Scientist: The starting design is a 67-residue minibinder: MSEEEKTRRRVDIVLDALRKVRRVRAAYEESRELRRKSKSEAELRELRRELEEAEREATRAYRELLQ

Its target is an ankyrin repeat protein from Prevotellaceae, possibly just one domain: MRIYKQKNILERNINYSNTYGRNLLQEAIVSCENTIAVDLVNKDIDINHQDKKEMTPLDFAKQIKDMEMINILANKNLISKYQSKKLL

Here is the predicted structure of the unmutated complex.
């Protein structure tokens, strides 16, 4: 049995989207609920999810000029990118 | 009801609560931006209360989802 088998179950459970294709993180960002948005990022929600217009959480943060979320999402992507390249 | 259906319902409740926060905040900010108009301070105060209540409701729904 794989050690991280349950990781996708938790992601599936909270990555449901509404009729606009927005998941919890995207909706929290556009609602300016940064406490909820930051907590979702810390719980490994899909930070690259695209809604029906192909907008990501980072795109929404830029649209509303939420500098806190822009920095958090940009730093999370950068750290993950370097970690992946290091493993190669 | 399955655990997946319960989780979906709880996620939908949070999504709806967040959408309500977005709508009420937009109304509050529009009212605040038009403060030169004849809108009363009581109306602005009520929109602020509604916004705070919607925010608390979203937080409560989110905490319930995490349980």
């Amino acid at each position: 049995m794989r050690i991280y088998k349950q990781k996708n179950i938790l992601e599936r459970n909270i990555n449901y989207s509404n009729t606009y294709g927005r998941n919890l993180l995207q909706e929290a960002i556009v609602s300016c609920e940064n406490t909820i948005a930051v907590d979702l990022v810390n719980k490994d929600i899909d930070i690259n999810h695209q809604d029906k217009k192909e907008m990501t959480p980072l795109d929404f943060a830029k649209q509303i000029k939420d500098m806190e979320m822009i920095n958090i999402l940009a730093n999370k992507n950068l750290i993950s990118k370097y970690q992946s390249k290091k493993l190669l | 009801m399955s655990e997946e259906e319960k989780t979906r319902r709880r996620v939908d409740i949070v999504l709806d609560a967040l959408r309500k926060v977005r709508r009420v905040r937009a109304a509050y900010e529009e009212s605040r931006e038009l403060r030169r108009k004849s809108k009363s301070e009581a109306e602005l105060r009520e929109l602020r209360r509604e916004l705070e209540e919607a925010e608390r409701e979203a937080t409560r729904a989110y905490r319930e989802l995490l349980q």

How does the binder sit?

Colleague: All structures and binding effects here come from computer prediction, not experiment. The binder's first helix lays Val11, Val14, Leu15 and Leu18 along the target's Ile14, Tyr16, Leu24, Glu27 and Ala28. On its second helix, Tyr62 rests against target Ile36 and Leu40 and hydrogen-bonds to Asp39. This design is our template until a candidate improves on it.

Scientist: What do R8M, R22D, Y62R and L66M do together?

Colleague: They make binding much less likely, by the model, and leave no reliable pose. Binder Arg8, Arg22 and Leu66 normally meet target Tyr16, Glu27 and Lys43, respectively. Replacing Tyr62's ring with a flexible, charged chain may spoil its packing, but no swap is isolated.

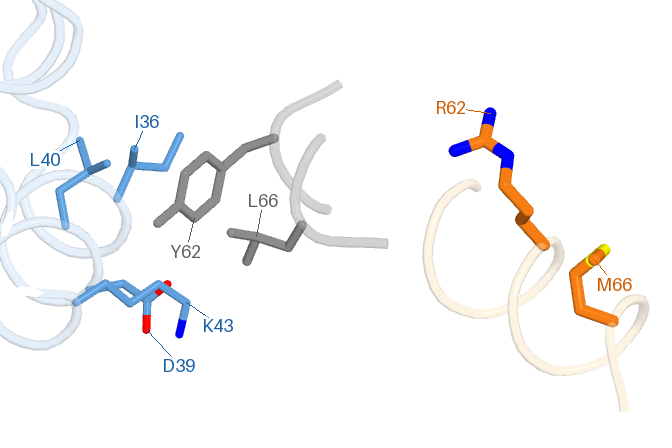
Y62R and L66M overlaid on the template pose by target Ile36, Asp39, Leu40 and Lys43, with old side chains gray, new ones orange and target residues blue. The close-ups each come from a single predicted structure, whose polar contacts are dashed; the discussion ignores those that don't recur across predictions.

Scientist: And V11I, L18F, R48L and Y62F?

Colleague: This candidate is predicted to be far less likely to bind, and its placement is uncertain. Binder Arg48 has no steady contact, so I suspect the enlargement of Val11 and Leu18 at the interface, or Tyr62's missing hydroxyl.

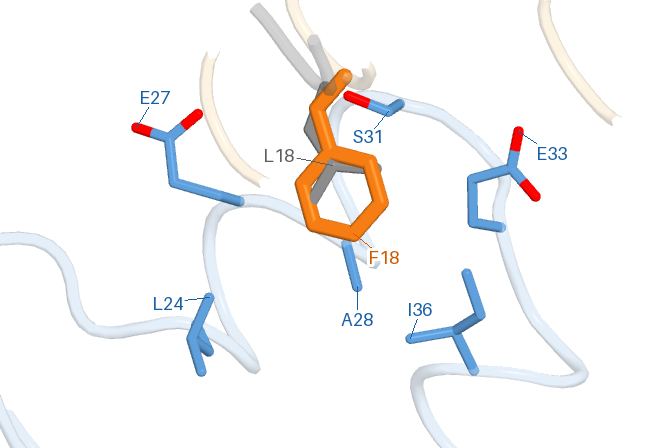
L18F among target Leu24, Glu27, Ala28, Ser31, Glu33 and Ile36.

Scientist: What about V21A, R48K and T59R?

Colleague: Binding is less likely, by the model. Binder Arg59 gains a salt bridge to target Glu33, but the smaller Ala21 gives up packing on target Ser31, whose backbone also loses its hydrogen bond from binder Arg25. Those losses may outweigh the gain. Position 48 stays uninvolved.

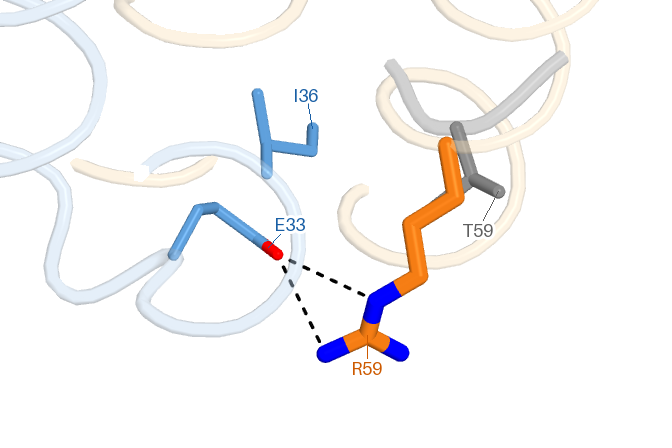
T59R beside target Glu33 and Ile36.

Scientist: How about R25Y, A58L and L65E?

Colleague: The model finds binding much less likely and cannot settle on a pose. Tyrosine cannot reproduce binder Arg25's salt bridge to target Glu33, Leu58 adds bulk near target Ile36, and Glu65 puts charge where leucine touches target Ile14. Any could contribute.

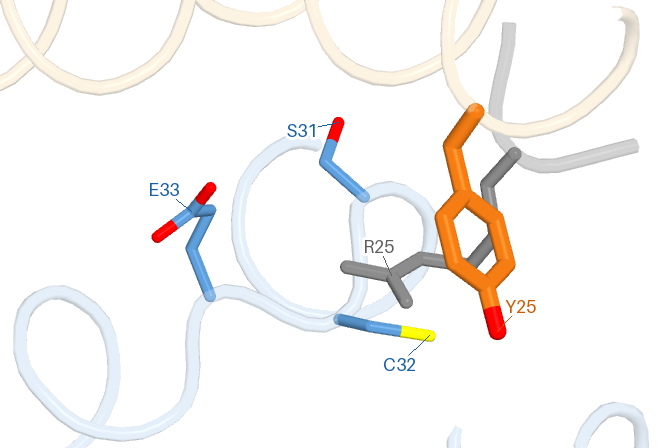
R25Y near target Ser31, Cys32 and Glu33.

Scientist: And L15M, L18R and R19A, on the first helix?

Colleague: Far less likely to bind, the model says, with no dependable placement. Binder Leu15 and Leu18 normally cover the target helix around Leu24 and Ala28, while Arg19 only grazes it. A charged residue probably fits Leu18's packed site poorly.

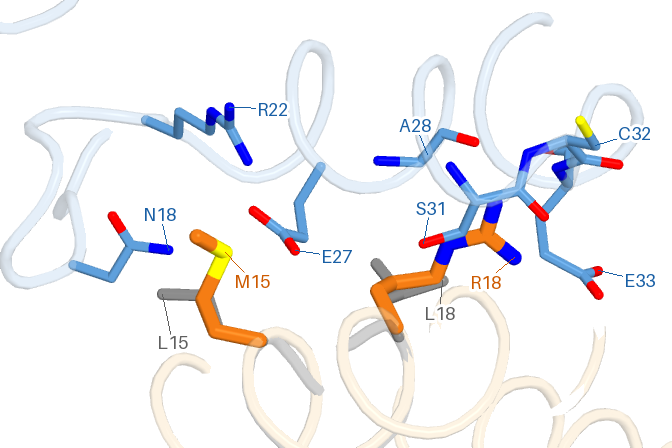
L18R and L15M overlaid on the template pose near target Glu27, Ala28, Ser31 and Glu33.

Scientist: What happens with R22V and E55K?

Colleague: The model makes this candidate more likely to bind, so it becomes the template. Binder Val22 gives up a salt bridge to target Glu27 but keeps contact with Val30 and Ser31, and brings no positive charge near the target's own Arg22. Binder Lys55 lies against target Glu33, replacing a negative neighbor. Relief of repulsion could explain a benefit from either swap.

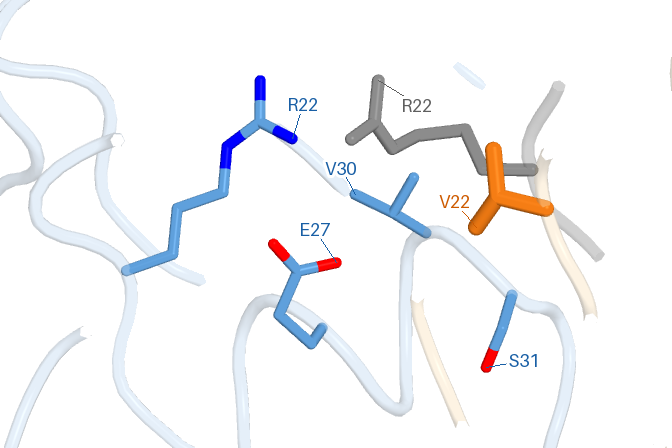
R22V with target Arg22, Glu27, Val30 and Ser31.

Scientist: From there, what of V11I, L18F, T59V and Y62F?

Colleague: Binding becomes much less likely in the prediction. Binder Phe18 reaches target Ile36, which Val59 only brushes, but Ile11 trades target Ile14 for Asn13, and Phe62 cannot hydrogen-bond to target Asp39. Binder Leu15 also leaves target Ser17 and Asn23, suggesting that bulkier neighbors shift the helix.

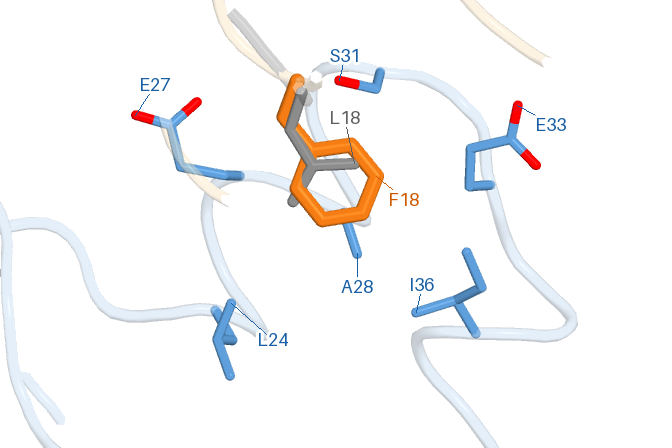
L18F against target Glu27, Ala28, Ser31, Glu33 and Ile36.

Scientist: And V14N with Y62E?

Colleague: By the model, it is far less likely to bind, and no clear pose emerges. Binder Glu62 would lose the ring's packing and probably repel target Asp39, while Asn14 would bring a polar amide to target Leu24.

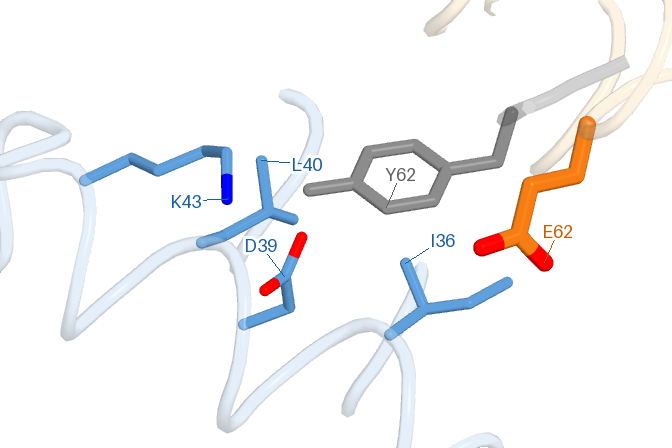
Y62E overlaid on the template pose by target Ile36, Asp39, Leu40 and Lys43.

Scientist: How do E4A, L15I and L65I fare?

Colleague: They leave the design much less likely to bind, by the model. Binder Leu15 spans target Ser17, Asn18, Asn23, Leu24 and Glu27; isoleucine keeps only Glu27, perhaps because it branches closer to the backbone. Binder Glu4's hydrogen bond to target Tyr16 also goes, as does Leu65's backbone bond to target Arg12.

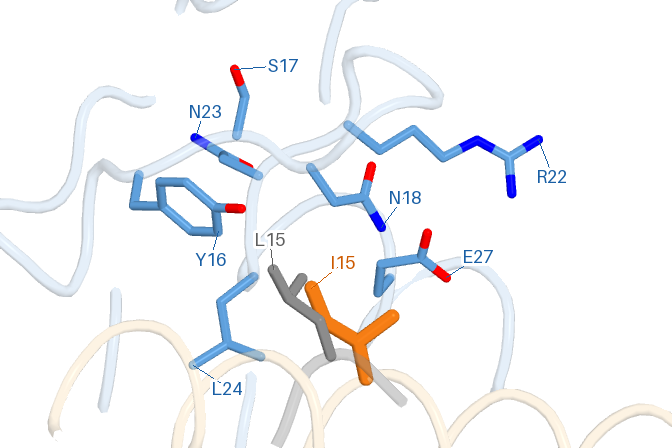
L15I amid target Ser17, Asn18, Asn23, Leu24 and Glu27.

Scientist: What about R19D, E29V and T59R?

Colleague: Predicted binding is more likely, and all three enter the template. Binder Arg59 forms a salt bridge with target Glu33, a plausible benefit, though it did not rescue the earlier candidate containing it. Binder Val29 has no steady contact, and Asp19 exchanges a salt bridge with target Glu27 for a like-charge pairing, which hardly explains a gain.

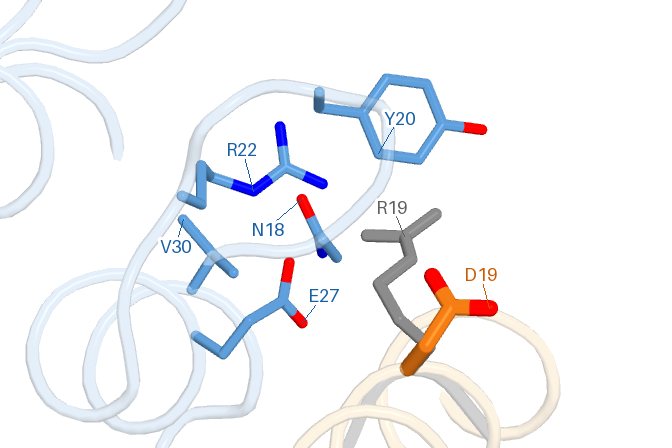
R19D near target Tyr20, Arg22 and Glu27.

Scientist: And M1P, V14T, D16E and R36G?

Colleague: This one is more likely to bind, by the model, and becomes the template. Binder Thr14, similar in shape to valine, still touches target Leu24, and the other three lack steady contacts. Binder Lys55 regains a contact with target Glu33 lost in the previous step, but the contacts offer no clear explanation.

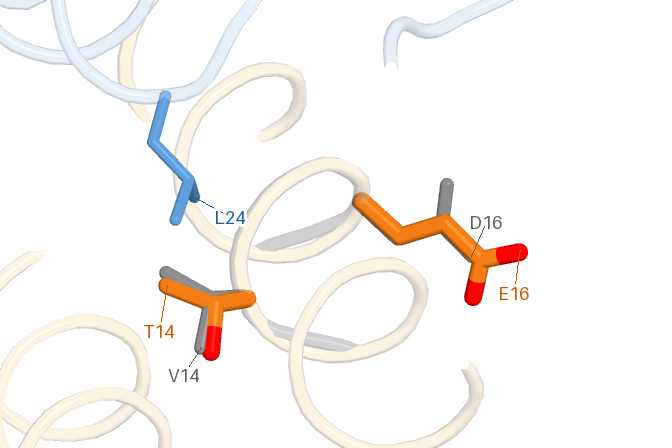
V14T and D16E with target Leu24.

Scientist: What do L15M and L18D give?

Colleague: A candidate the model considers far less likely to bind and cannot place reliably. Binder Leu18 sits against target Glu27, Ala28 and Glu33, so aspartate would probably lose packing and face repulsion. Methionine's share is unknown, since both its appearances accompany a Leu18 swap.

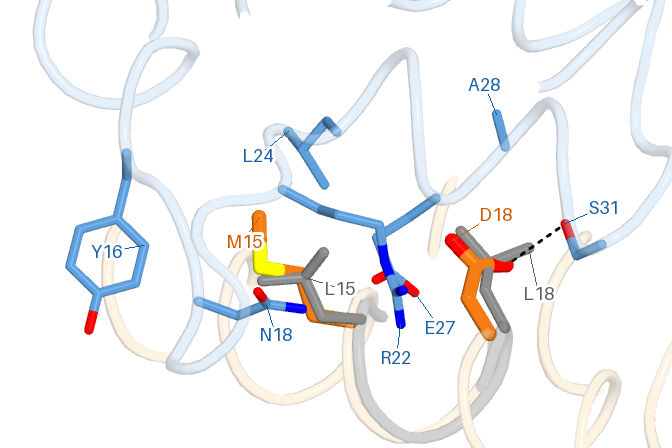
L15M and L18D by target Leu24, Glu27, Ala28 and Ser31.

Scientist: How about R8W and R59L?

Colleague: Much less likely to bind, according to the model. Binder Leu59 touches target Ile36 but forfeits the Glu33 salt bridge. Binder Trp8 keeps target Tyr16 and adds Asn13, yet Val11 comes off target Ile14, possibly displaced by the large ring.

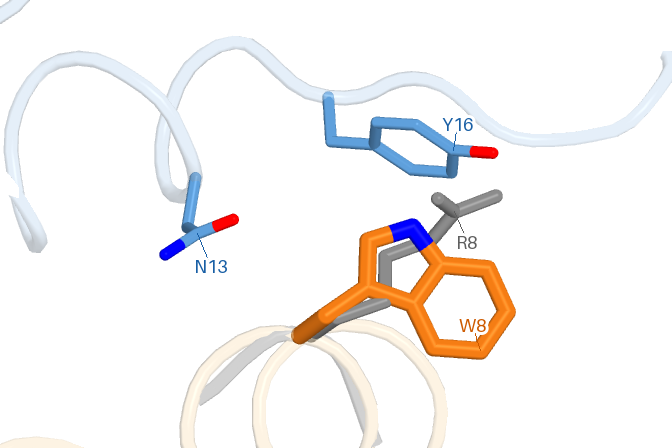
R8W beside target Asn13 and Tyr16.

Scientist: And Y62F with Q67H?

Colleague: The model rates binding less likely. Binder Phe62 retains the ring's packing but loses the hydrogen bond to target Asp39, while His67 loses only a faint touch on target Arg12. That points to the hydroxyl, though the swaps are not separated.

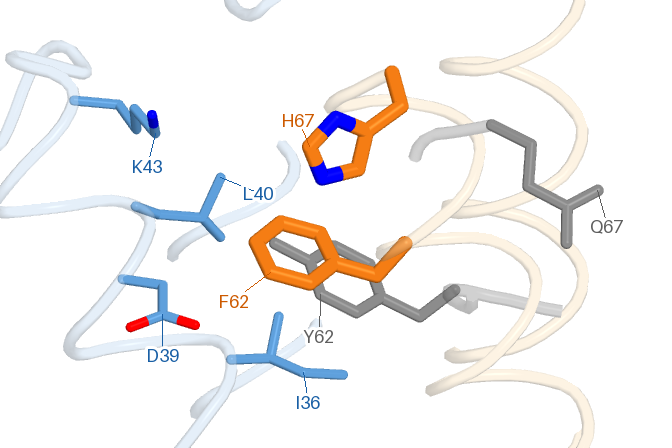
Y62F and Q67H with target Ile36, Asp39, Leu40 and Lys43.

Scientist: What follows from R8A, A58P, Y62L and L66Q?

Colleague: Binding is predicted to be far less likely, with no trustworthy pose. Proline may disrupt the binder's second helix, and Leu62 lacks both ring and hydroxyl. The other swaps alter side chains that rest on target Tyr16 and Lys43.

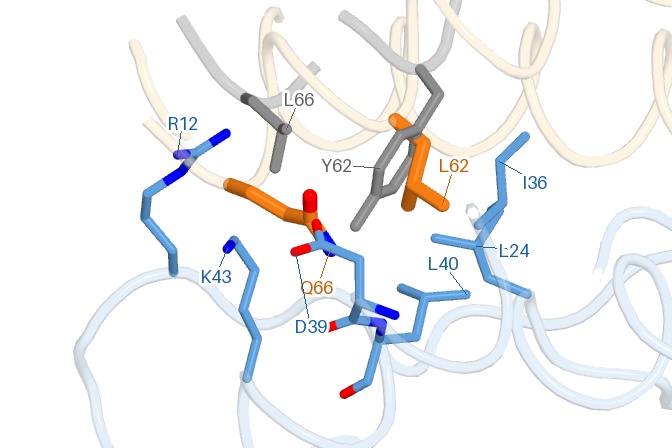
Y62L and L66Q overlaid on the template pose near target Ile36, Asp39, Leu40 and Lys43.

Scientist: What about R8L and V21Y?

Colleague: That candidate is less likely to bind, by the model. Binder Leu8 keeps target Tyr16, and Tyr21 reaches target Glu33 as well as Ser31. However, binder Val11, Lys55 and Leu65 lose their links to target Ile14, Glu33 and Arg12, respectively, which may cost more than the new contacts supply.

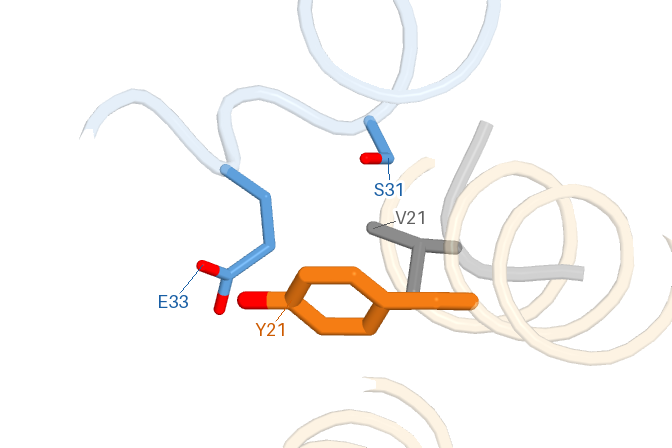
V21Y beside target Ser31 and Glu33.

Scientist: And R8E, L18I, D19S and R59Y?

Colleague: The model judges binding much less likely and leaves the pose unresolved. Binder Ser19 removes a like charge near target Glu27, but Tyr59 cannot form the salt bridge to target Glu33. Reshaping binder Leu18 or reversing Arg8's charge may also hurt.

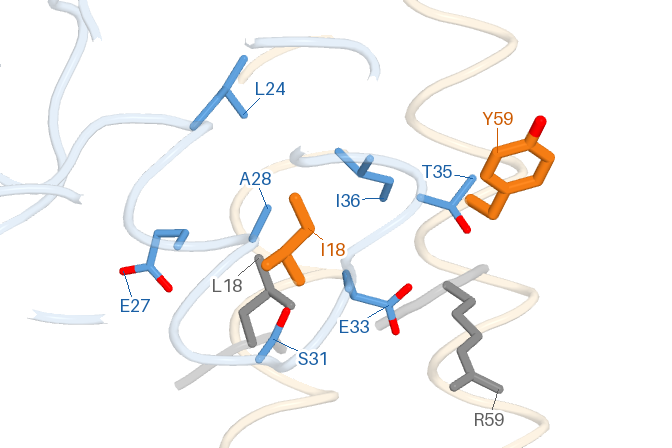
L18I and R59Y among target Glu27, Ala28, Glu33 and Ile36.

Scientist: Which design is best overall?

Colleague: The template carrying M1P, V14T, D16E, R19D, R22V, E29V, R36G, E55K and T59R. By the model, it is far more likely to bind than the start, and its interface is predicted confidently: PSEEEKTRRRVDITLEALDKVVRVRAAYVESRELRGKSKSEAELRELRRELEEAKREARRAYRELLQ

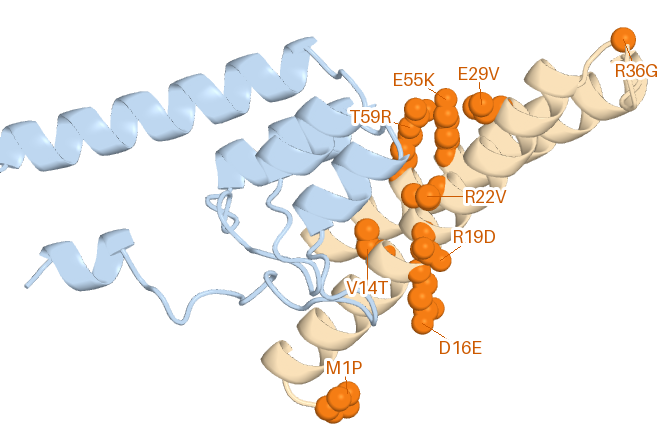
The final complex, with the target pale blue, the binder pale orange and side chains that differ from the start as orange spheres.

Scientist: So what does this target want from a binder?

Colleague: The predictions favor a closely fitted nonpolar stripe on the first helix: Val11 against target Ile14, Tyr16 and Leu24, then Leu15 and Leu18 around target Glu27. Nearby, they favor Arg8 on target Tyr16, valine or threonine at binder position 14, and valines at 21 and 22 by target Ser31. On the second helix, they favor positive Lys55 and Arg59 near target Glu33, and Tyr62, with its ring on target Ile36 and Leu40 and its hydroxyl toward Asp39.

Because the swaps come in groups, these preferences remain inferences. The predictions argue against charge or extra bulk at binder position 18, isoleucine at 15, proline within the second helix, acids facing target Glu33 or Asp39, and replacing Tyr62.